The target is a bacterial maturase, possibly just one domain of it, and the binder is a nanobody of 113 residues. Every structure and every verdict on binding here comes from computation, with no experimental data behind it.

Target sequence: MRWSDKAFAEFKRRVRKLTGRSWGVSMEYRFEKLAEYLRGWVGYFGISEYYRPIPEIDHWLRRRVRMCYLKRWRWCRTKVRELVKLGTNLRLAISIGLSRKGPYRLAKTLATQSGMTNKWLKDQGLLSVKELWVNIHYPATAR

Starting design: DVQLQASGGGSVQAGGSLRLSCVASQNFDTSNPMGWYRQVPGSQRERVALIFSRLTEYAGSVEGRFTISRDNAKNSIYLQMNNLKPEDSAVYYCRALVRGDYWGQGTQVTVSS

This is the structural model for those sequences.
Amino acid sequence: MRWSDKAFAEFKRRVRKLTGRSWGVSMEYRFEKLAEYLRGWVGYFGISEYYRPIPEIDHWLRRRVRMCYLKRWRWCRTKVRELVKLGTNLRLAISIGLSRKGPYRLAKTLATQSGMTNKWLKDQGLLSVKELWVNIHYPATAR
Amino acid sequence: DVQLQASGGGSVQAGGSLRLSCVASQNFDTSNPMGWYRQVPGSQRERVALIFSRLTEYAGSVEGRFTISRDNAKNSIYLQMNNLKPEDSAVYYCRALVRGDYWGQGTQVTVSS
């Protein structure tokens, strides 16, 4: 196993634990613990040469968090109400609420993403590995 | 050593457009992260735009008006600046921070009201 493969496997294991659908913490606490882990991981692992997988990491992380929200919206009516509030088309929100697919499969759908956007997730407190890496290597001010 | 050559600056009136270019020496792979910073006298250089893998990032003050792009065949990155404002007047530097910290020499942009 290569160095980076082991690091990635451990990263994914820890993120799965922190975004576990059975972990019954508030989303605020979950984001706090995710932030602690992500900052530590990027600080240790974030050498400038290891940036290529970051887009895929952030897409996966967002999917895990969307899954957490979908699991918390236990009832069909709740899923529909919350997605419509976030801007998802009513017919698409109803399709998510009536679906028998699990929350991880639903989290990948365009219907879910149209409500729980990248911007909305950031506003809720989800950090991105891209932003953490950029701030380390290309800070907002220099010199 | 990596060398970055910035060009394309000049004087324009407010509302005008300019396109900045940054050519990297052949020993540098422009598919790596690169960006544009700008500096007014007496201030630190501030980040304007980054091109990063398949993603871009912009300072809030320029979002929607500036576009960063890359042409690997010409070993270059560009900054298309539209709807320029007097506040955009600065020296613009390209930067690469991969295996070292490399800056271009800068190109002056002056926007008249």

Residues are numbered sequentially along each chain, not by an antibody scheme.

In the starting model, the binder's CDR1 meets target Y51 through N32 and P33. In CDR2, F52 rests against target Y51, I54, K130 and W133, while R54 and E57 form salt bridges with target E56 and K130, respectively. CDR3 residues R95 and L97 lie against target Y138. Framework residues Y37, Q44, R45, R47 and W103 hold the target's C-terminal tail, largely through backbone hydrogen bonds and packing on A142.

## Candidate 1: R54D

Once R54D is introduced, the predicted interaction with the target strengthens. This CDR2 position gives up its salt bridge with target E56 and, with its charge reversed, pairs with target K130 instead. Binder E57 releases that lysine, and binder D29 gains a bridge to target R52. A short acid may suit the surroundings of K130 better than a long base. R54D is carried forward.

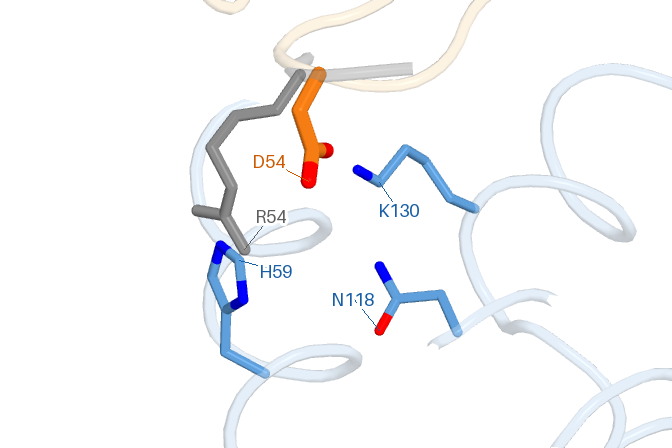
R54D near target H59, N118 and K130, with the old binder laid onto the new pose; the old side chain is gray, the new one orange and target residues blue. Each close-up shows one of several predicted models, with close polar atoms joined by dashes; the description keeps to bonds found in a majority of the models.

## Candidate 2: N32L, P33A, G35D

The takeaway for N32L, P33A and G35D is that predicted binding deteriorates sharply. In the running best, these CDR1 positions supply N32 against target Y51, P33 against Y51, W133 and Y138, and G35 at the edge of Y138. The candidate cannot be placed reliably. Losing the proline ring or putting an acid beside an aromatic patch could each be costly. All are dropped.

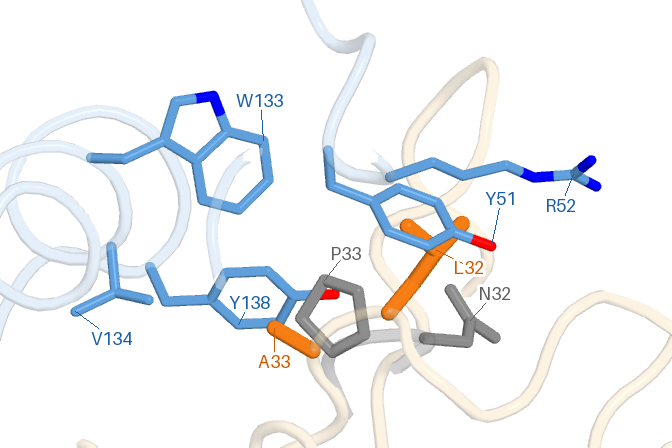
P33A and N32L laid onto the earlier pose, near target Y51, R52, W133, V134 and Y138.

## Candidate 3: L55I, L97M

Following L55I and L97M, the modelled complex is about equally stable. In CDR2, L55 lies against target K130 and E131, whereas isoleucine only grazes K130. In CDR3, methionine keeps the leucine's contacts with target H137 and Y138, and binder V98 takes over at target E49. The K130 salt bridge passes from binder D54 back to E57. These shifts may simply balance, and neither change is kept.

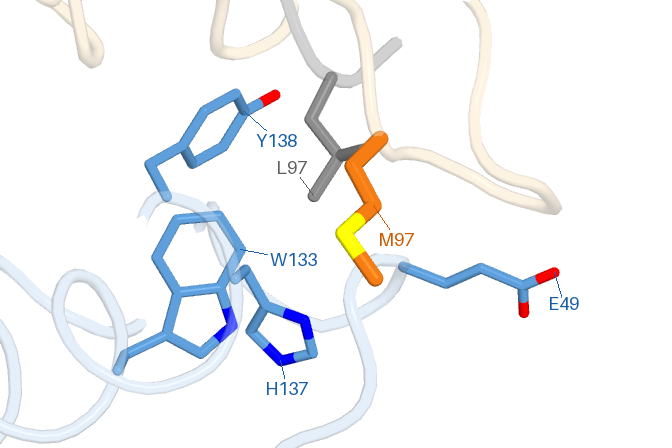
L97M among target E49, W133, H137 and Y138.

## Candidate 4: S31N, S53P

S31N with S53P is flagged for a predicted loss of affinity. Beforehand, S31 in CDR1 only brushes target Y51 and P55, and S53 in CDR2 sits against P55. Afterwards there is no dependable pose to inspect. Proline removes a backbone NH and could distort CDR2, though its effect cannot be separated from the asparagine's. Both serines stay.

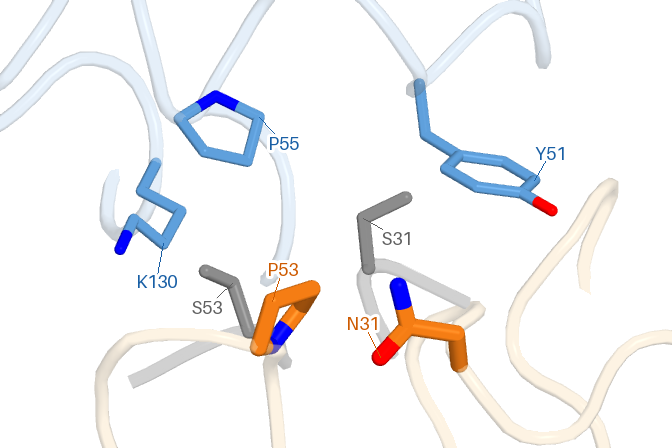
S53P and S31N laid onto the earlier pose, near target Y51, P55 and K130.

## Candidate 5: S53D, L97K

The affinity predicted with S53D and L97K exceeds that of the running best. D53 keeps the serine's contact with target P55 and adds a salt bridge to K130. In CDR3, K97 no longer lies against target E49, but retains the leucine's contacts with H137 and Y138 and adds a hydrogen bond to H137. Each plausibly helps by adding a polar interaction while preserving most of the packing. Both are carried forward.

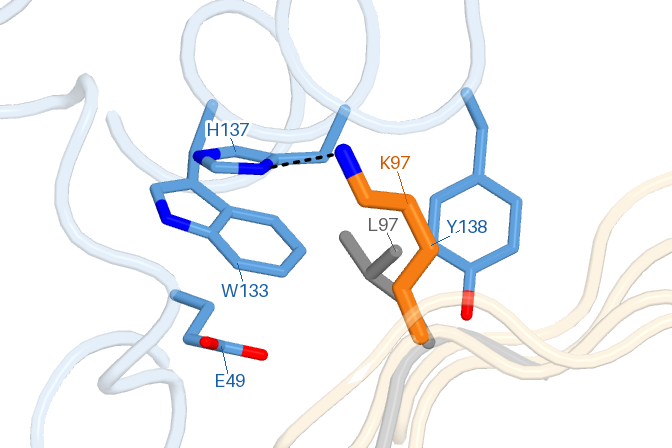
L97K with target E49, W133, H137 and Y138.

## Candidate 6: N32S, F52I, E57D

For N32S, F52I and E57D, the computed binding call is much weaker than the running best. N32 had hydrogen bonded to target Y51, F52 had filled a patch formed by Y51, I54, P55, K130, W133 and V134, and E57 had sat near the like-charged E131. All the replacements are smaller, and the model finds no convincing placement. The loss of aromatic packing is a likely suspect. The set is discarded.

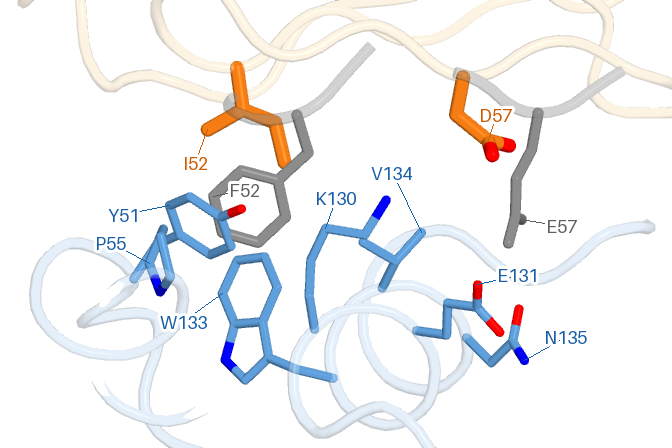
F52I and E57D near target Y51, P55, K130, E131, W133, V134 and N135.

## Candidate 7: F52I

Once F52I is introduced alone, the predicted interaction weakens drastically. The pose again becomes uncertain, so this change is enough to produce a loss like the previous one. Isoleucine is hydrophobic, but short and branched, and probably cannot span the patch from target Y51 to V134 as a flat ring does. F52 stays.

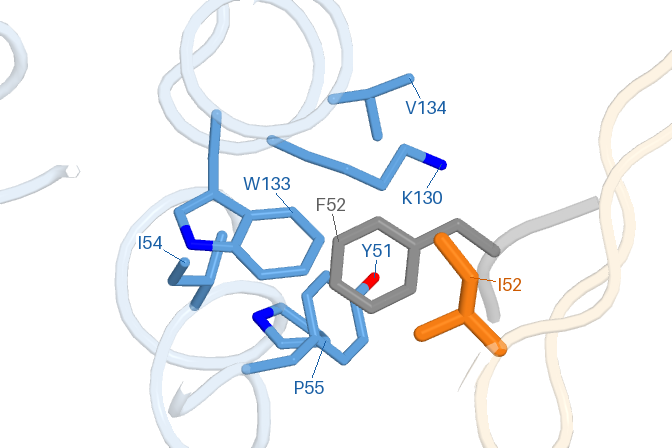
F52I facing target Y51, I54, P55, K130, W133 and V134.

## Candidate 8: P33T, F52Y, R95K

The takeaway for P33T, F52Y and R95K is that modelled binding deteriorates. Y52 keeps only target K130 and V134 from the phenylalanine's patch. T33 hydrogen bonds to K130 and touches V134 and Y138, but leaves the proline's partners Y51 and W133. K95 stays on target Y138 and adds a bond to the H137 backbone. The new polar contacts apparently fail to repay the lost packing on Y51 and W133. None is kept.

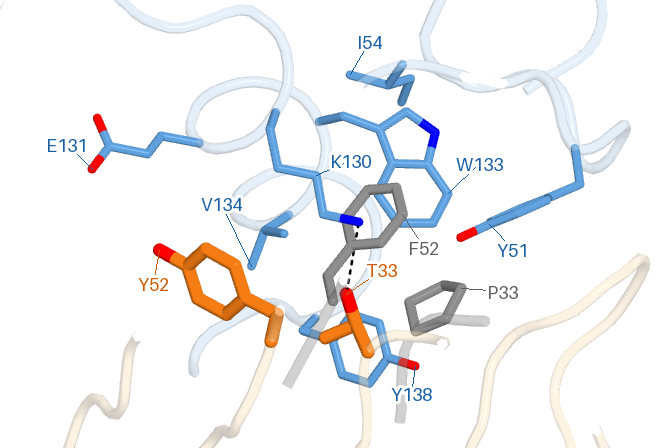
F52Y and P33T with target Y51, I54, K130, E131, W133, V134 and Y138.

## Candidate 9: G35L, F52W

Following G35L and F52W, the complex is predicted to be more stable. L35 in CDR1 presses against target Y138, which glycine hardly reached. W52 covers the same target residues as phenylalanine with a larger ring system. Binder D53 gains a hydrogen bond to target H59, although P33 loses its contact with W133 and its backbone bond to Y138. Fuller hydrophobic packing is the likely benefit, and both changes are carried forward together.

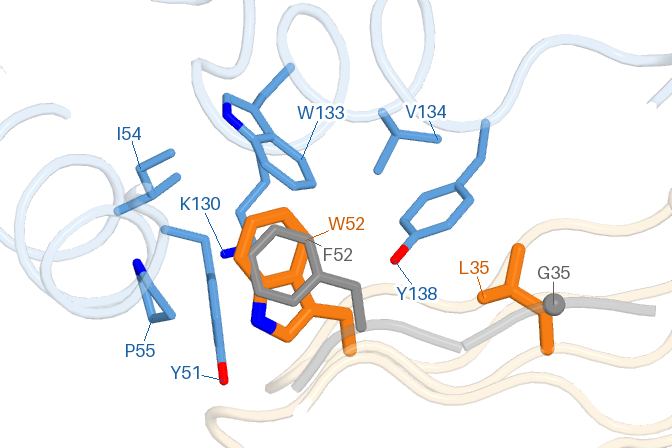
F52W and G35L with target Y51, I54, P55, K130, W133, V134 and Y138.

## Candidate 10: D29T, N32D, V98I

D29T, N32D and V98I are flagged for a predicted gain in affinity. The salt bridge to target R52 moves along CDR1: T29 makes no lasting contact, while D32 takes up the bridge, keeps the asparagine's hydrogen bond to Y51 and packs against that ring. In CDR3, I98 remains peripheral, like the valine, and R99 gains a backbone bond to target Y51. Position 32 may be the better place for the acid, though no candidate isolates it. All are carried forward.

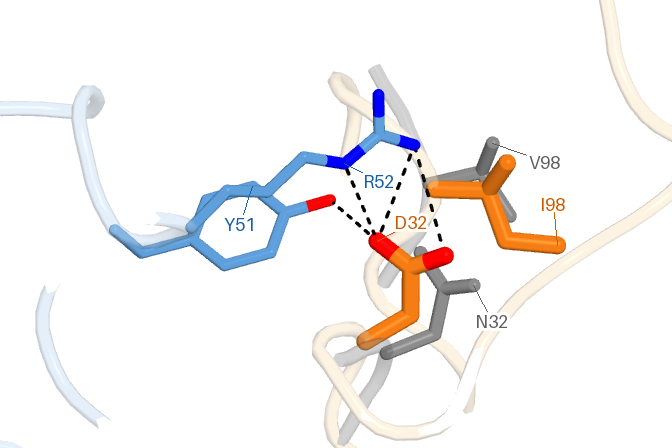
N32D and V98I beside target Y51 and R52.

## Candidate 11: R99F

The affinity computed for R99F roughly equals that of the running best. Phenylalanine at this CDR3 position replaces a like-charge approach to target R52 with packing, and the backbone bond to target Y51 survives. That looks favorable yet brings no clear gain, suggesting that the side chain matters little here. R99 stays.

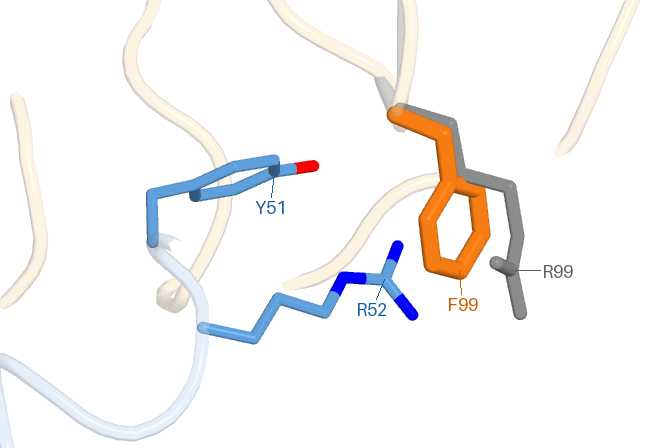
R99F next to target Y51 and R52.

## Candidate 12: L50M, I98Q

For L50M and I98Q, the predicted binding call is greatly weakened. M50 in CDR2 touches target V134 just as leucine does, and Q98 skims Y51 and R52 just as isoleucine does. Elsewhere, binder K97 shifts from target W133 toward Y138, and R99 loses its backbone bond to Y51. CDR3 may be resettling, but the contacts do not explain so large a drop. Both changes are dropped.

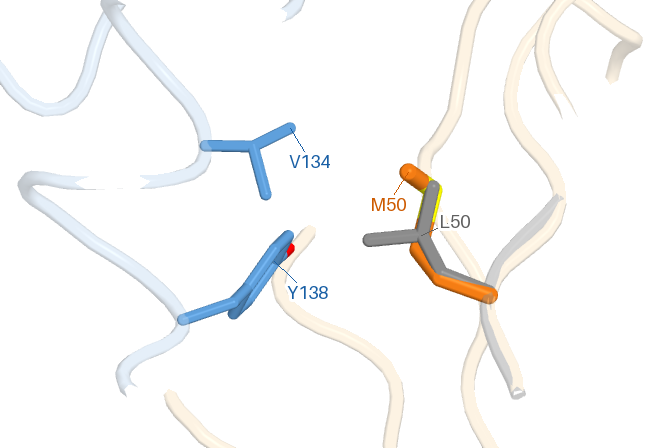
L50M near target V134 and Y138.

## Candidate 13: D32W, L50F, D53I

Once D32W, L50F and D53I are introduced, the modelled interaction weakens severely. The changes remove the acid that pairs with target R52 and the acid that engages K130 and H59, while enlarging the residue against V134. With no trustworthy pose, lost charge pairing and crowding both remain possible causes. The running best is retained.

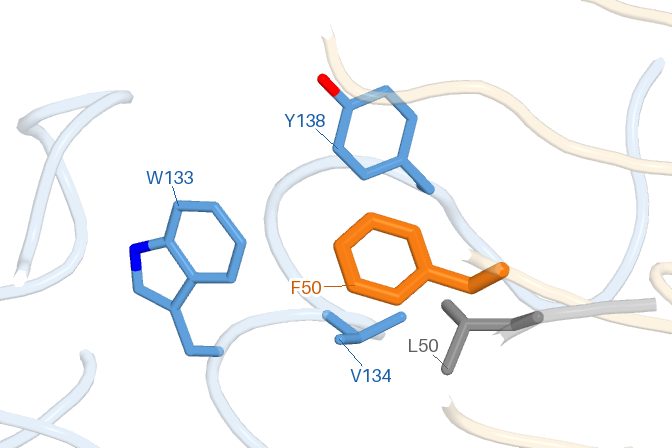
L50F near target W133, V134 and Y138.

## Candidate 14: R95Y

The takeaway for R95Y is that predicted binding holds about steady. Tyrosine at the base of CDR3 keeps the arginine's packing on target Y138 and adds a hydrogen bond to it. Meanwhile, framework residues Y37, Q44 and R47 lose contacts with target A142, T141 and A140. A looser hold on the tail may offset the local gain. R95 stays.

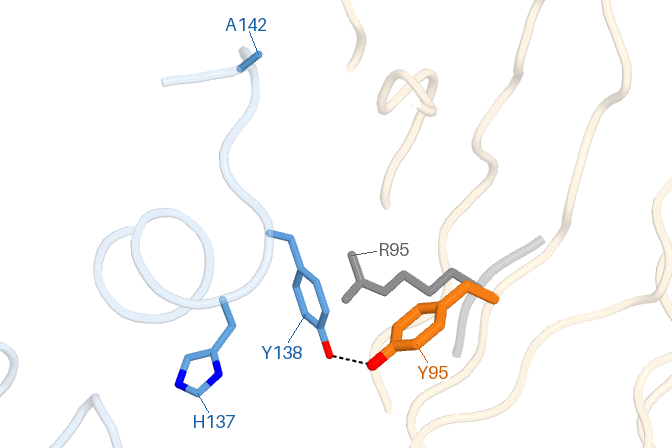
R95Y with target H137, Y138 and A142.

## Candidate 15: D32R, L55I

Following D32R and L55I, the complex is expected to be far less stable. D32 had engaged target Y51 and R52, and L55 had rested on K130 and E131; the candidate has no well-defined placement. L55I appeared in a neutral pair earlier, so suspicion leans toward D32R, which swaps attraction to target R52 for likely repulsion. Neither is kept.

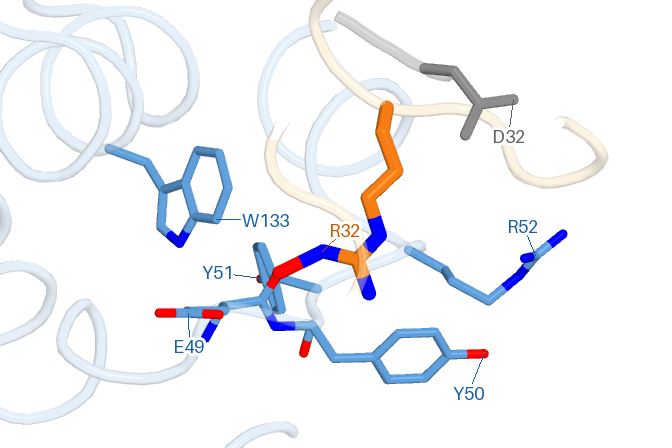
D32R near target E49, Y50, Y51, R52 and W133.

## Candidate 16: D32Q, W52Y

D32Q with W52Y is flagged for a large predicted loss of affinity. Q32 still lies against target Y51 but loses both the hydrogen bond to it and the salt bridge to R52. Y52 hydrogen bonds to the Y51 backbone, yet gives up the tryptophan's packing on target Y51 and I54. Both changes probably loosen the hold around Y51, and both are dropped.

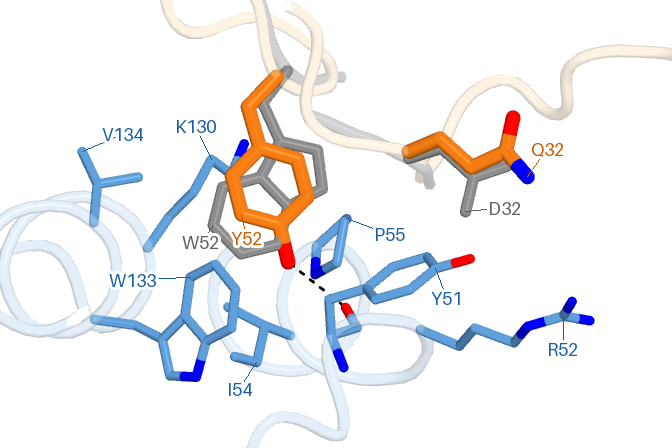
W52Y and D32Q with target Y51, R52, I54, P55, K130, W133 and V134.

## The overall best and what the target wants

The overall best is candidate 10, which carries D29T, N32D, G35L, F52W, S53D, R54D, L97K and V98I. It is predicted to bind far better than the starting design, with a confidently modelled interface.

Final design: DVQLQASGGGSVQAGGSLRLSCVASQNFTTSDPMLWYRQVPGSQRERVALIWDDLTEYAGSVEGRFTISRDNAKNSIYLQMNNLKPEDSAVYYCRAKIRGDYWGQGTQVTVSS

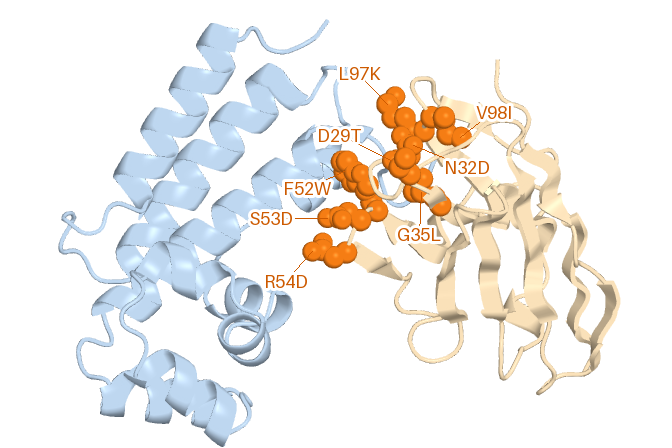
The final complex, with the target pale blue, the binder pale orange and side chains that differ from the start as orange spheres.

The predictions favor a large aromatic side chain at binder position 52, tryptophan or phenylalanine, covering target Y51, I54, P55, K130, W133 and V134. Around it they favor short acids: D53 toward target K130 and H59, D54 toward K130, R62 and N118, and D32 toward Y51 and R52.

The favored design also has compact nonpolar residues, P33 and L35 on target Y138 and L50 on V134, with the long side chain of K97 against Y51 and W133. Its framework keeps backbone hydrogen bonds to the target's tail through R45 and R47. Positions 95 and 99 each accept an aromatic replacement with little predicted effect.

The clearest thing to avoid is isoleucine at 52. Tyrosine at 52, bulky or basic residues at 32, proline or isoleucine at 53, and replacements for P33 or L50 also appear only in candidates predicted to bind worse, though always alongside other changes, so those warnings are less certain.